# Design review: a minibinder against a MerR-type HTH protein

The target was an HTH merR-type domain-containing protein from Bacilli, possibly only one domain of it.

Target sequence: MTYKIHEFSKITGLTPYTLRFYEKEGLLTVKRDQNNIRMYDDRNKEWIDFFLHLKKTGMTIEDLKQYLNWWHEGDSTNRDRLELLKKQKQSALNELEQLQQAINVLDHKIAVYKKRVQES

Starting minibinder, 94 residues: MSDDEIEALKRRKEELLLKYLLLRQERQALYRTADRIIERVNRAFPGGDDTESEENKIAFARISAAYKRADEIHAEMDEVQVLYDAVRAALAAQ

Backbone model:
């Protein structure tokens, strides 16, 4: 199925401005008909759902662009895409660990001040 | 390794942790700024406004610059992570 921009905006929950911005930035690839009218399809919907999820993991914009290019090339790039996802998983795990270490520092500080409050 | 050297490594580890988290905070703020610019333009020009207006071109450039700076910060965070991991490994060898 294909959709025009306002239909696709309703399906994705993204405004027409956001859809055009992503296209211009290289974060969305959209086909045009013979009259140069944007034709979004179910693959564009699939990409947007996946892209928004990846963005939440902290993937760089350049890596998202590269993933999109590989994704459009098809199954010949499955290994490249896998390796990028593995890299991103490790990056997210590193960030999670650093946040956990910050919590551990807070726990220590809280214990110190609880003791000070009890002794005051 | 001496007790003084161990303590210096622990202090360095805490410094690297703080630097990492401050960089992360800056990156997240850039993403929030980009989102706010998009939301402002959407309110000002509802219903598929012309993206070729000068105001929209400036907004686009600012969002793109924020994304570029966020990617640079991500690279800085990776560099700090390498140093942090090295300090952790040195401490674990004790």
């Amino acid at each position: 199925m294909t959709y025009k921009i306002h239909e696709f905006s309703k399906i994705t929950g993204l405004t027409p401005y956001t859809l055009r911005f992503y296209e211009k930035e290289g974060l969305l690839t959209v086909k045009r008909d013979q009259n140069n009218i944007r034709m979004y399809d179910d693959r564009n919907k699939e990409w947007i759902d996946f892209f928004l999820h990846l963005k939440k993991t902290g993937m760089t914009i350049e890596d998202l662009k590269q993933y999109l290019n590989w994704w459009h090339e098809g199954d010949s790039t499955n290994r490249d895409r896998l390796e990028l996802l593995k890299k991103q998983k490790q990056s997210a795990l590193n960030e999670l660990e650093q946040l956990q270490q910050a919590i551990n520092v807070l726990d220590h500080k809280i214990a110190v001040y609880k003791k000070r409050v009890q002794e005051s | 390794m001496s007790d003084d050297e161990i303590e210096a490594l622990k202090r360095r580890k805490e410094e690297l942790l703080l630097k990492y988290l401050l960089l992360r905070q800056e990156r997240q703020a850039l993403y929030r700024t980009a989102d706010r610019i998009i939301e402002r333009v959407n309110r000002a020009f509802p219903g598929g406004d012309d993206t070729e207006s000068e105001e929209n071109k400036i907004a686009f450039a600012r969002i793109s610059a924020a994304y570029k700076r966020a990617d640079e910060i991500h690279a800085e965070m990776d560099e700090v992570q390498v140093l942090y991991d090295a300090v952790r490994a040195a401490l674990a060898a004790q």

The site spanned three parts of the target. One presented the aromatic rings of Tyr17 and Phe21, bordered by Thr15, Thr18, Arg20, Lys24 and Glu25. Another ran from the loop at Gly58 through Thr60 into a helix beginning with Ile61 and Glu62. The last was a largely polar helical face from Ser91 to Ala102, including Glu95, Glu97 and Gln98. The binder laid two helices and their connecting loop across this surface.

All structures and shifts in binding described here were computed, and none was measured. A script chose the changes, and each mutant was built on and compared with the best design up to that point, called the incumbent.

## 1. Arg88His

The prediction for Arg88His suggested unchanged binding to the target. Arg88, on the binder's second helix, had formed a salt bridge with target Glu97, whereas the shorter, mostly neutral histidine found no lasting partner. The bridge apparently contributed little, as is common for ion pairs that compete with water. The starting design remained the incumbent.

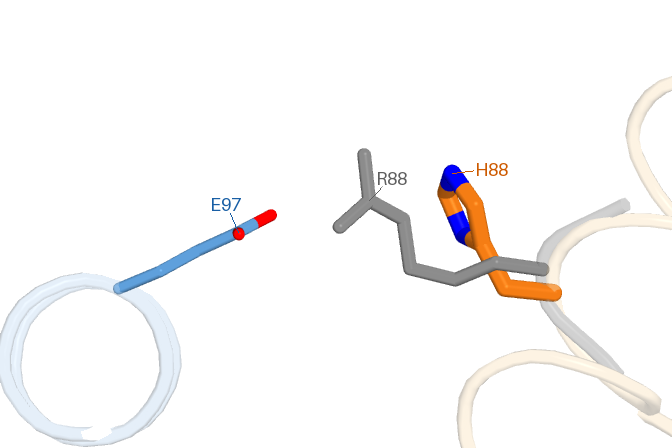
Arg88His beside target Glu97, with the old side chain in gray, the new one in orange and the target residue in blue. In every panel, a dashed line is a polar contact in that particular model; a bond that most other predictions lack is treated as absent in the text.

## 2. Ser64Thr

In the presence of Ser64Thr, modelled binding appeared unaffected. Both side chains offered a hydroxyl from the second helix to hydrogen-bond with target Glu25. Threonine also rested against that glutamate, while binder Asn56 lost touch with target Tyr17. The extra methyl group seemed to bring no net benefit, and serine was retained.

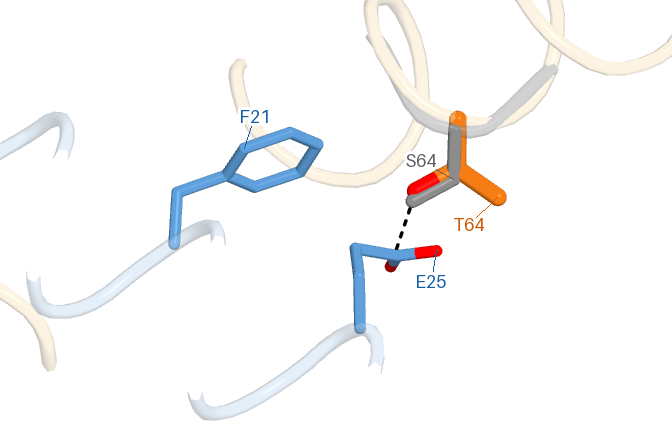
Ser64Thr with target Phe21 and Glu25.

## 3. Gln81Tyr

With Gln81Tyr on the binder, predicted affinity increased relative to the incumbent. Gln81, on the second helix, had lain against target Asn94 and hydrogen-bonded to Gln98. Tyrosine covered both of those residues and formed a hydrogen bond with target Glu97. A broad, rigid ring tipped with a hydroxyl probably suited this face because it could cover the amide side chains while reaching the carboxylate. This mutant became the incumbent.

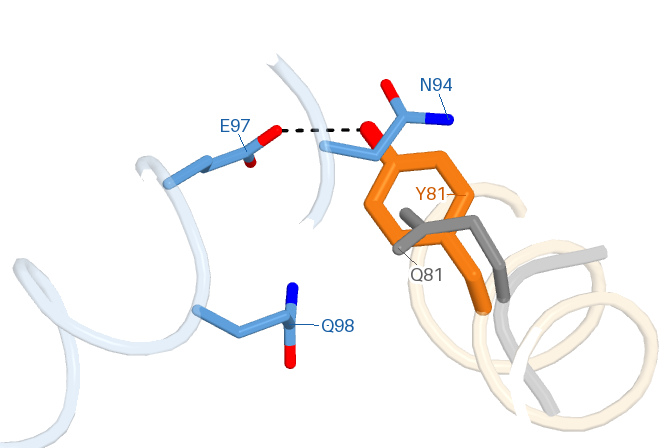
Gln81Tyr with target Asn94, Glu97 and Gln98.

## 4. Leu17Ala + Tyr67Lys

The Leu17Ala + Tyr67Lys mutant was expected to bind far less tightly than the incumbent. On the first helix, Leu17 had leaned on target Gln98 and Gln101; on the second, Tyr67 had met target Phe21 and Ile61. The mutant could not be placed reliably on the target, so its contacts were unknown.

Alanine removed nonpolar bulk at one patch, and lysine brought a charge to a position that had faced hydrophobic residues at another. Either or both could have caused the decline, and neither was kept.

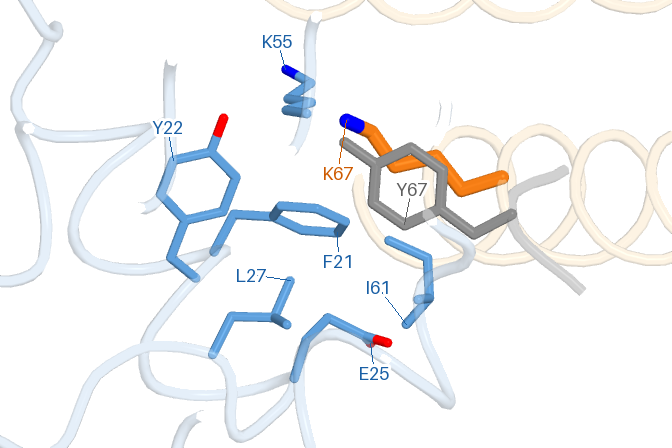
Tyr67Lys with target Phe21, Tyr22, Glu25, Leu27, Lys55 and Ile61.

## 5. Tyr20Gln

The binder with Tyr20Gln was predicted to bind less avidly than the incumbent. Tyr20, on the first helix, had spanned target Glu95 and Gln98, while glutamine touched only Gln98, to which it also hydrogen-bonded. Binder Arg24 stopped packing against target Glu95 and Leu99, and the hydrogen bond to target Glu97 passed from binder Tyr81 to Tyr84, which also settled against that residue.

One plausible reading was that position 20 needed nonpolar bulk, for which an amide hydrogen bond was a poor substitute. The change was dropped.

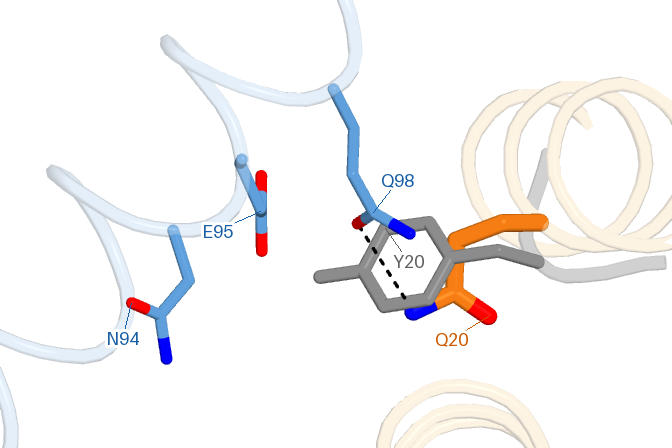
Tyr20Gln with target Asn94, Glu95 and Gln98.

## 6. Tyr81Asn

Carrying Tyr81Asn, the binder was computed to bind far worse than the incumbent. Asparagine made a hydrogen bond to target Gln98, but gave up the ring's coverage of Asn94 and Gln98 and the bond to Glu97. It was probably too small to lie along this stretch of the target helix, so polarity alone did not suffice. Tyr81 stayed.

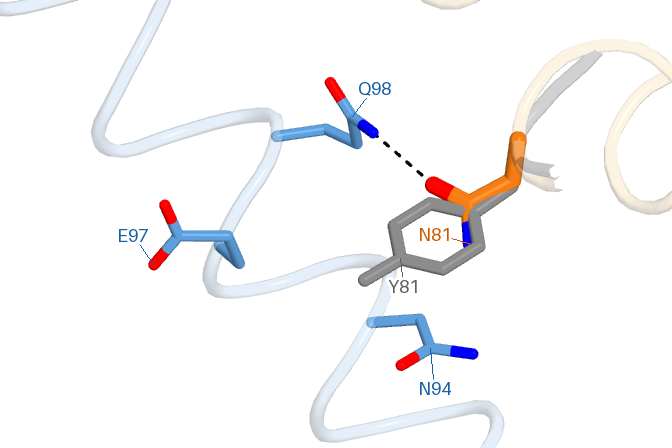
Tyr81Asn with target Asn94, Glu97 and Gln98.

## 7. Ile38Leu

Modelling Ile38Leu suggested better binding to the target. Ile38, late in the first helix, had sat against target Tyr17, whereas leucine only grazed target Thr18. Binder Arg27 also lost its salt bridge with target Glu95.

These contacts did not explain the gain. Leucine generally fits a helix better than the beta-branched isoleucine, which may have helped. The change joined Tyr81 in the new incumbent.

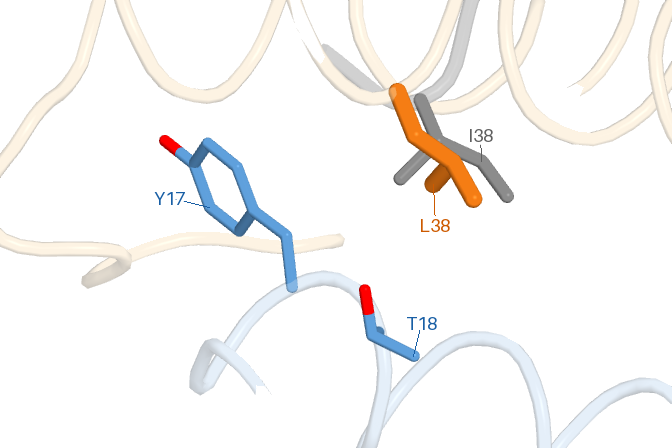
Ile38Leu with target Tyr17 and Thr18.

## 8. Tyr81Arg

In the presence of Tyr81Arg, predicted binding appeared diminished. Like tyrosine, arginine lay along target Asn94 and Gln98. Where tyrosine had hydrogen-bonded to Asn94 and Glu97 in this incumbent, arginine bonded to the Asn94 backbone and formed a salt bridge with Glu97. Elsewhere, binder Arg27 exchanged its bond to the target Gly58 backbone for a salt bridge with Glu95, and binder Asn56 met target Tyr17.

The added ion pairs did not make up for the ring, perhaps because a flexible, charged side chain costs more to immobilize and strip of water. Tyrosine was retained.

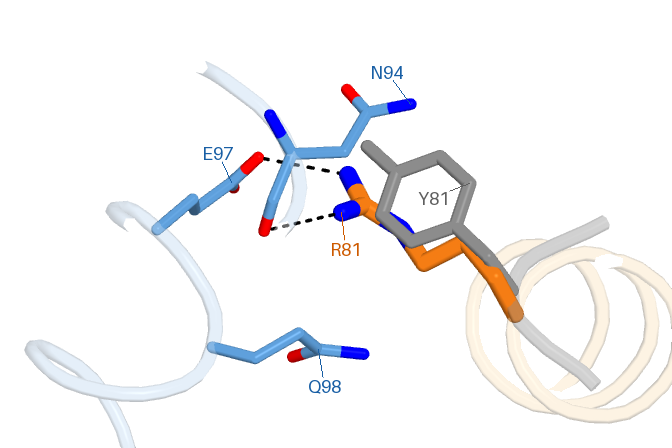
Tyr81Arg with target Asn94, Glu97 and Gln98.

## 9. Leu21Ile + Asn42Thr

With Leu21Ile + Asn42Thr on the binder, computed affinity roughly matched that of the incumbent. Both positions lay on the first helix. Residue 21 shifted from target Gln98 to the nonpolar Leu99 and Ala102, while residue 42 stayed against target Thr15 and added a hydrogen bond to it. The changes may each have been neutral or may have offset one another. Neither was carried forward.

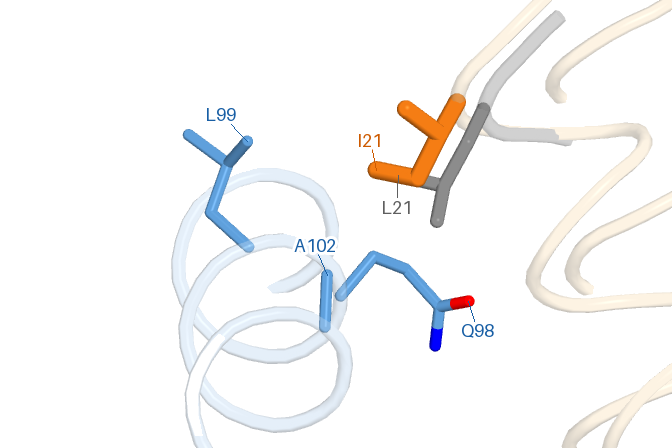
Leu21Ile with target Gln98, Leu99 and Ala102.

## 10. Gly48Glu

The Gly48Glu mutant was expected to bind about as well as the incumbent. This binder loop position switched its backbone hydrogen bond from target Arg20 to Tyr17, and binder Asn42 gained a hydrogen bond to target Thr15. The new carboxylate formed no salt bridge, so the loop seemed to have traded one comparable arrangement for another. Glycine stayed.

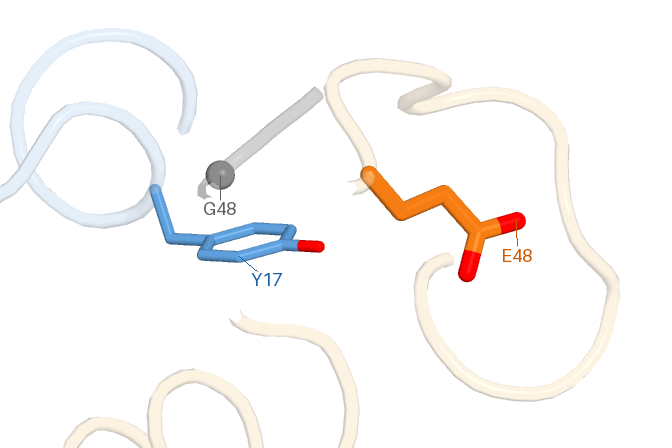
Gly48Glu with target Tyr17, the old binder overlaid on the new pose.

## 11. Asp71Asn

The binder with Asp71Asn was predicted to bind less avidly than the incumbent. Asp71, on the second helix, had nestled against target Thr60 and Ile61 and hydrogen-bonded to the backbone of Ile61 and Glu62, despite the nearby negative charge of Glu62. Asparagine lost those backbone bonds, instead bonding to Thr60 and touching Glu62.

Binder Leu21, Arg27 and Tyr81 also lost, respectively, contact with target Gln98 and hydrogen bonds to Gly58 and Asn94. A salt bridge from binder Arg27 to target Glu95 and a hydrogen bond from binder Asn42 to target Thr15 did not compensate. The carboxylate had probably capped the free backbone NH groups at the start of the target helix, a role worth more than relief from charge repulsion. Asp71 was retained.

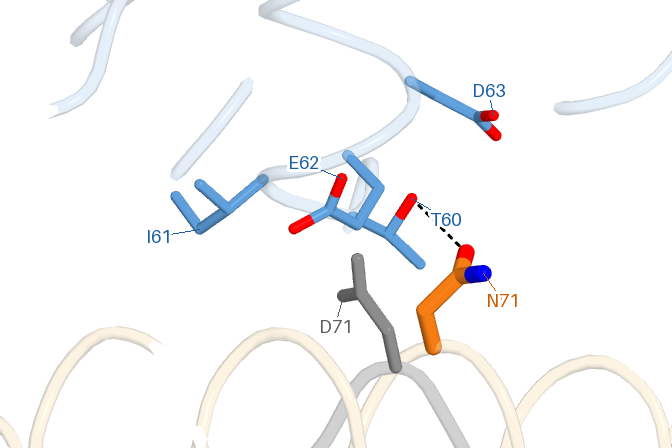
Asp71Asn with target Thr60, Ile61, Glu62 and Asp63.

## 12. Val41Met + His74Lys

Carrying Val41Met + His74Lys, the binder was modelled as binding better than the incumbent. Each position kept its partners: residue 41 on the first helix met target Tyr17, and residue 74 on the second lay against target Thr60 and hydrogen-bonded to Ser91. The visible gains surrounded target Tyr17, which acquired contacts with binder Leu38 and Phe60 and a hydrogen bond with binder Asn56.

The longer methionine may have helped the binder close around that ring, but neither change was tried alone, so the credit belonged to the pair. Both entered the incumbent.

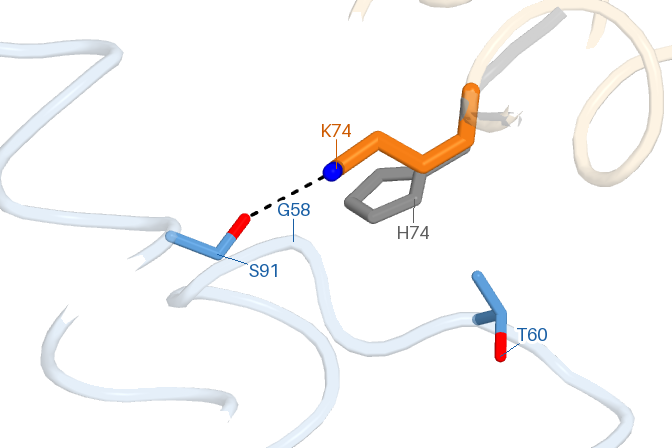
His74Lys with target Gly58, Thr60 and Ser91.

## 13. Glu52Ala + Phe60Tyr

The calculation for Glu52Ala + Phe60Tyr suggested essentially unchanged binding. Binder loop residue 52 had no persistent target contact as either glutamate or alanine. On the second helix, Tyr60 met target Tyr17, Phe21 and Lys24 just as phenylalanine had. The shared ring probably did the work there, since the hydroxyl found no hydrogen-bond partner on the target. The pair was not adopted.

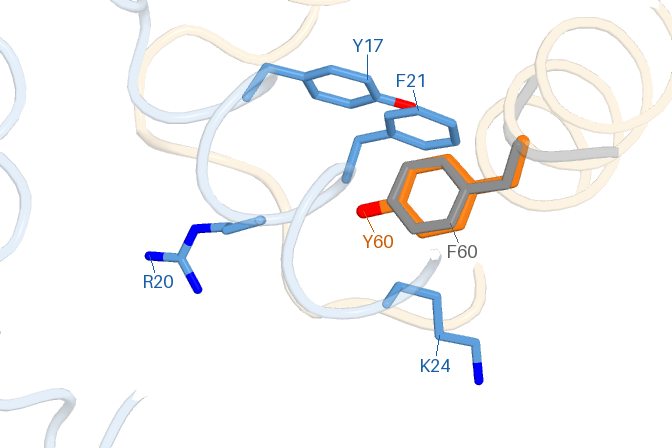
Phe60Tyr with target Tyr17, Arg20, Phe21 and Lys24.

## 14. Tyr67Ala

With Tyr67Ala present, computed binding appeared diminished. Tyr67 had reached from the second helix to target Phe21, Glu25 and Ile61, whereas alanine merely brushed Ile61. Removing the ring likely left a gap between the target's aromatic patch and Ile61. This supported a need for bulk here, though it could not apportion the larger loss seen with Leu17Ala + Tyr67Lys. Tyr67 stayed.

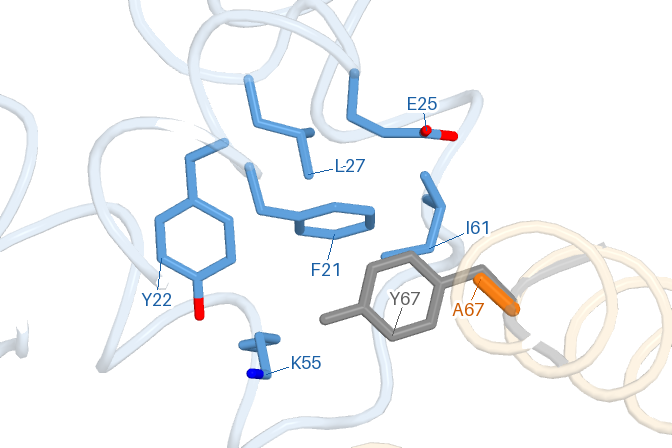
Tyr67Ala with target Phe21, Tyr22, Glu25, Leu27, Lys55 and Ile61.

## 15. Leu38Met

With Leu38Met on the binder, predicted affinity was about level with the incumbent's. By this stage Leu38 touched target Tyr17, Thr18 and Phe21, and methionine reached the same residues, although binder Tyr67 slipped off target Glu25. Either nonpolar side chain seemed able to fill this space, and leucine was kept.

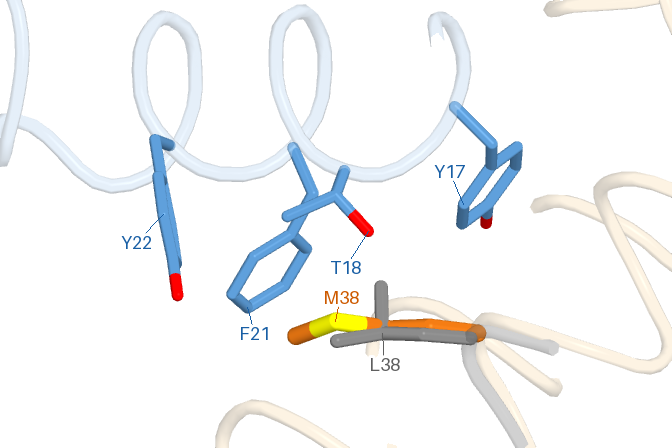
Leu38Met with target Tyr17, Thr18, Phe21 and Tyr22.

## 16. Tyr20Leu

The Tyr20Leu mutant was expected to bind about as tightly as the incumbent. Leucine stayed against target Gln98 but no longer reached Glu95. Binder Arg24 lost its packing against target Glu95 and Leu99, and binder Tyr81 lost its hydrogen bond to target Glu97.

The same losses had accompanied Tyr20Gln, so they were unlikely to explain that mutant's decline by themselves. Although the two mutants came from different incumbents, the comparison pointed to nonpolar surface against target Gln98 as the useful feature. The incumbent was unchanged.

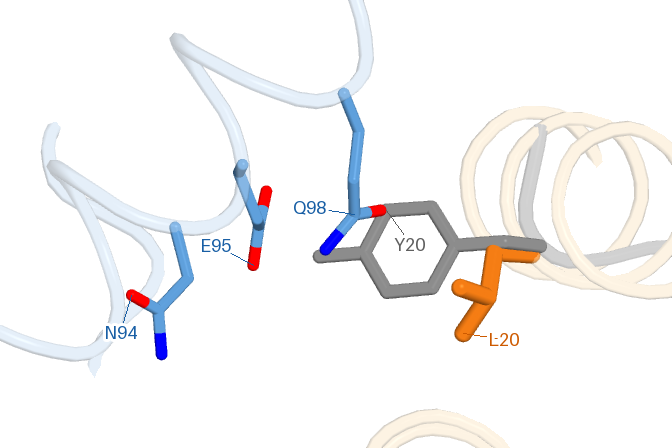
Tyr20Leu with target Asn94, Glu95 and Gln98.

## The final design

The best design in the series was mutant 12, which carried Ile38Leu + Val41Met + His74Lys + Gln81Tyr relative to the start. Its predicted binding was far better than the starting design's, and its interface was modelled with confidence.

Final sequence: MSDDEIEALKRRKEELLLKYLLLRQERQALYRTADRILERMNRAFPGGDDTESEENKIAFARISAAYKRADEIKAEMDEVYVLYDAVRAALAAQ

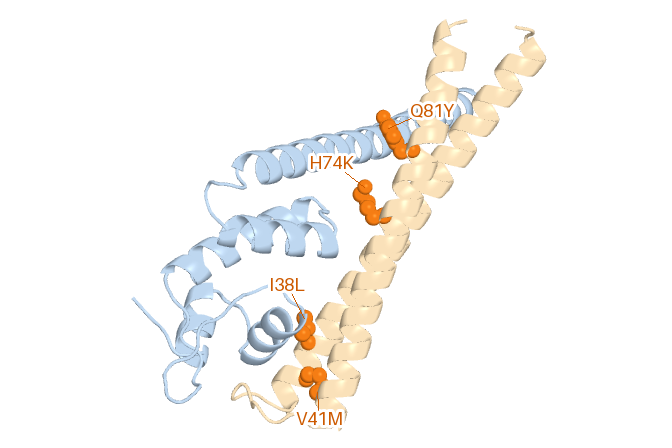
The whole final complex, with the target in pale blue, the binder in pale orange and the side chains that differ from the start as orange spheres.

## What this target wants from a binder

Along the target helix bearing Asn94, Glu97 and Gln98, the predictions favored tyrosine at binder position 81 over glutamine, arginine and especially asparagine. Binder position 20 did best with nonpolar bulk, either tyrosine or leucine. Binder Leu17, Leu21 and Tyr84 also bordered target Gln98, though their separate contributions were not tested.

Around target Tyr17 and Phe21, the predictions favored a nonpolar enclosure from the binder: leucine or methionine at 38, an aromatic ring at 60 (only phenylalanine and tyrosine were tried), and tyrosine at 67 reaching across to target Ile61. Near target Thr60, they favored aspartate at binder position 71, bonded to the backbone of target Ile61 and Glu62. Binder Met41 and Lys74 were supported only as a pair.

The predictions argued against shrinking binder Tyr67 or Tyr81, placing a polar amide at 20, or neutralizing Asp71 merely because a like charge lay nearby. Salt bridges to target Glu95 and Glu97 appeared to offer little, and the changes tried in the binder's loop brought no net gain. Even on the polar parts of this site, the predictions favored close packing and hydrogen bonds to the start of a helix over extra charge pairs.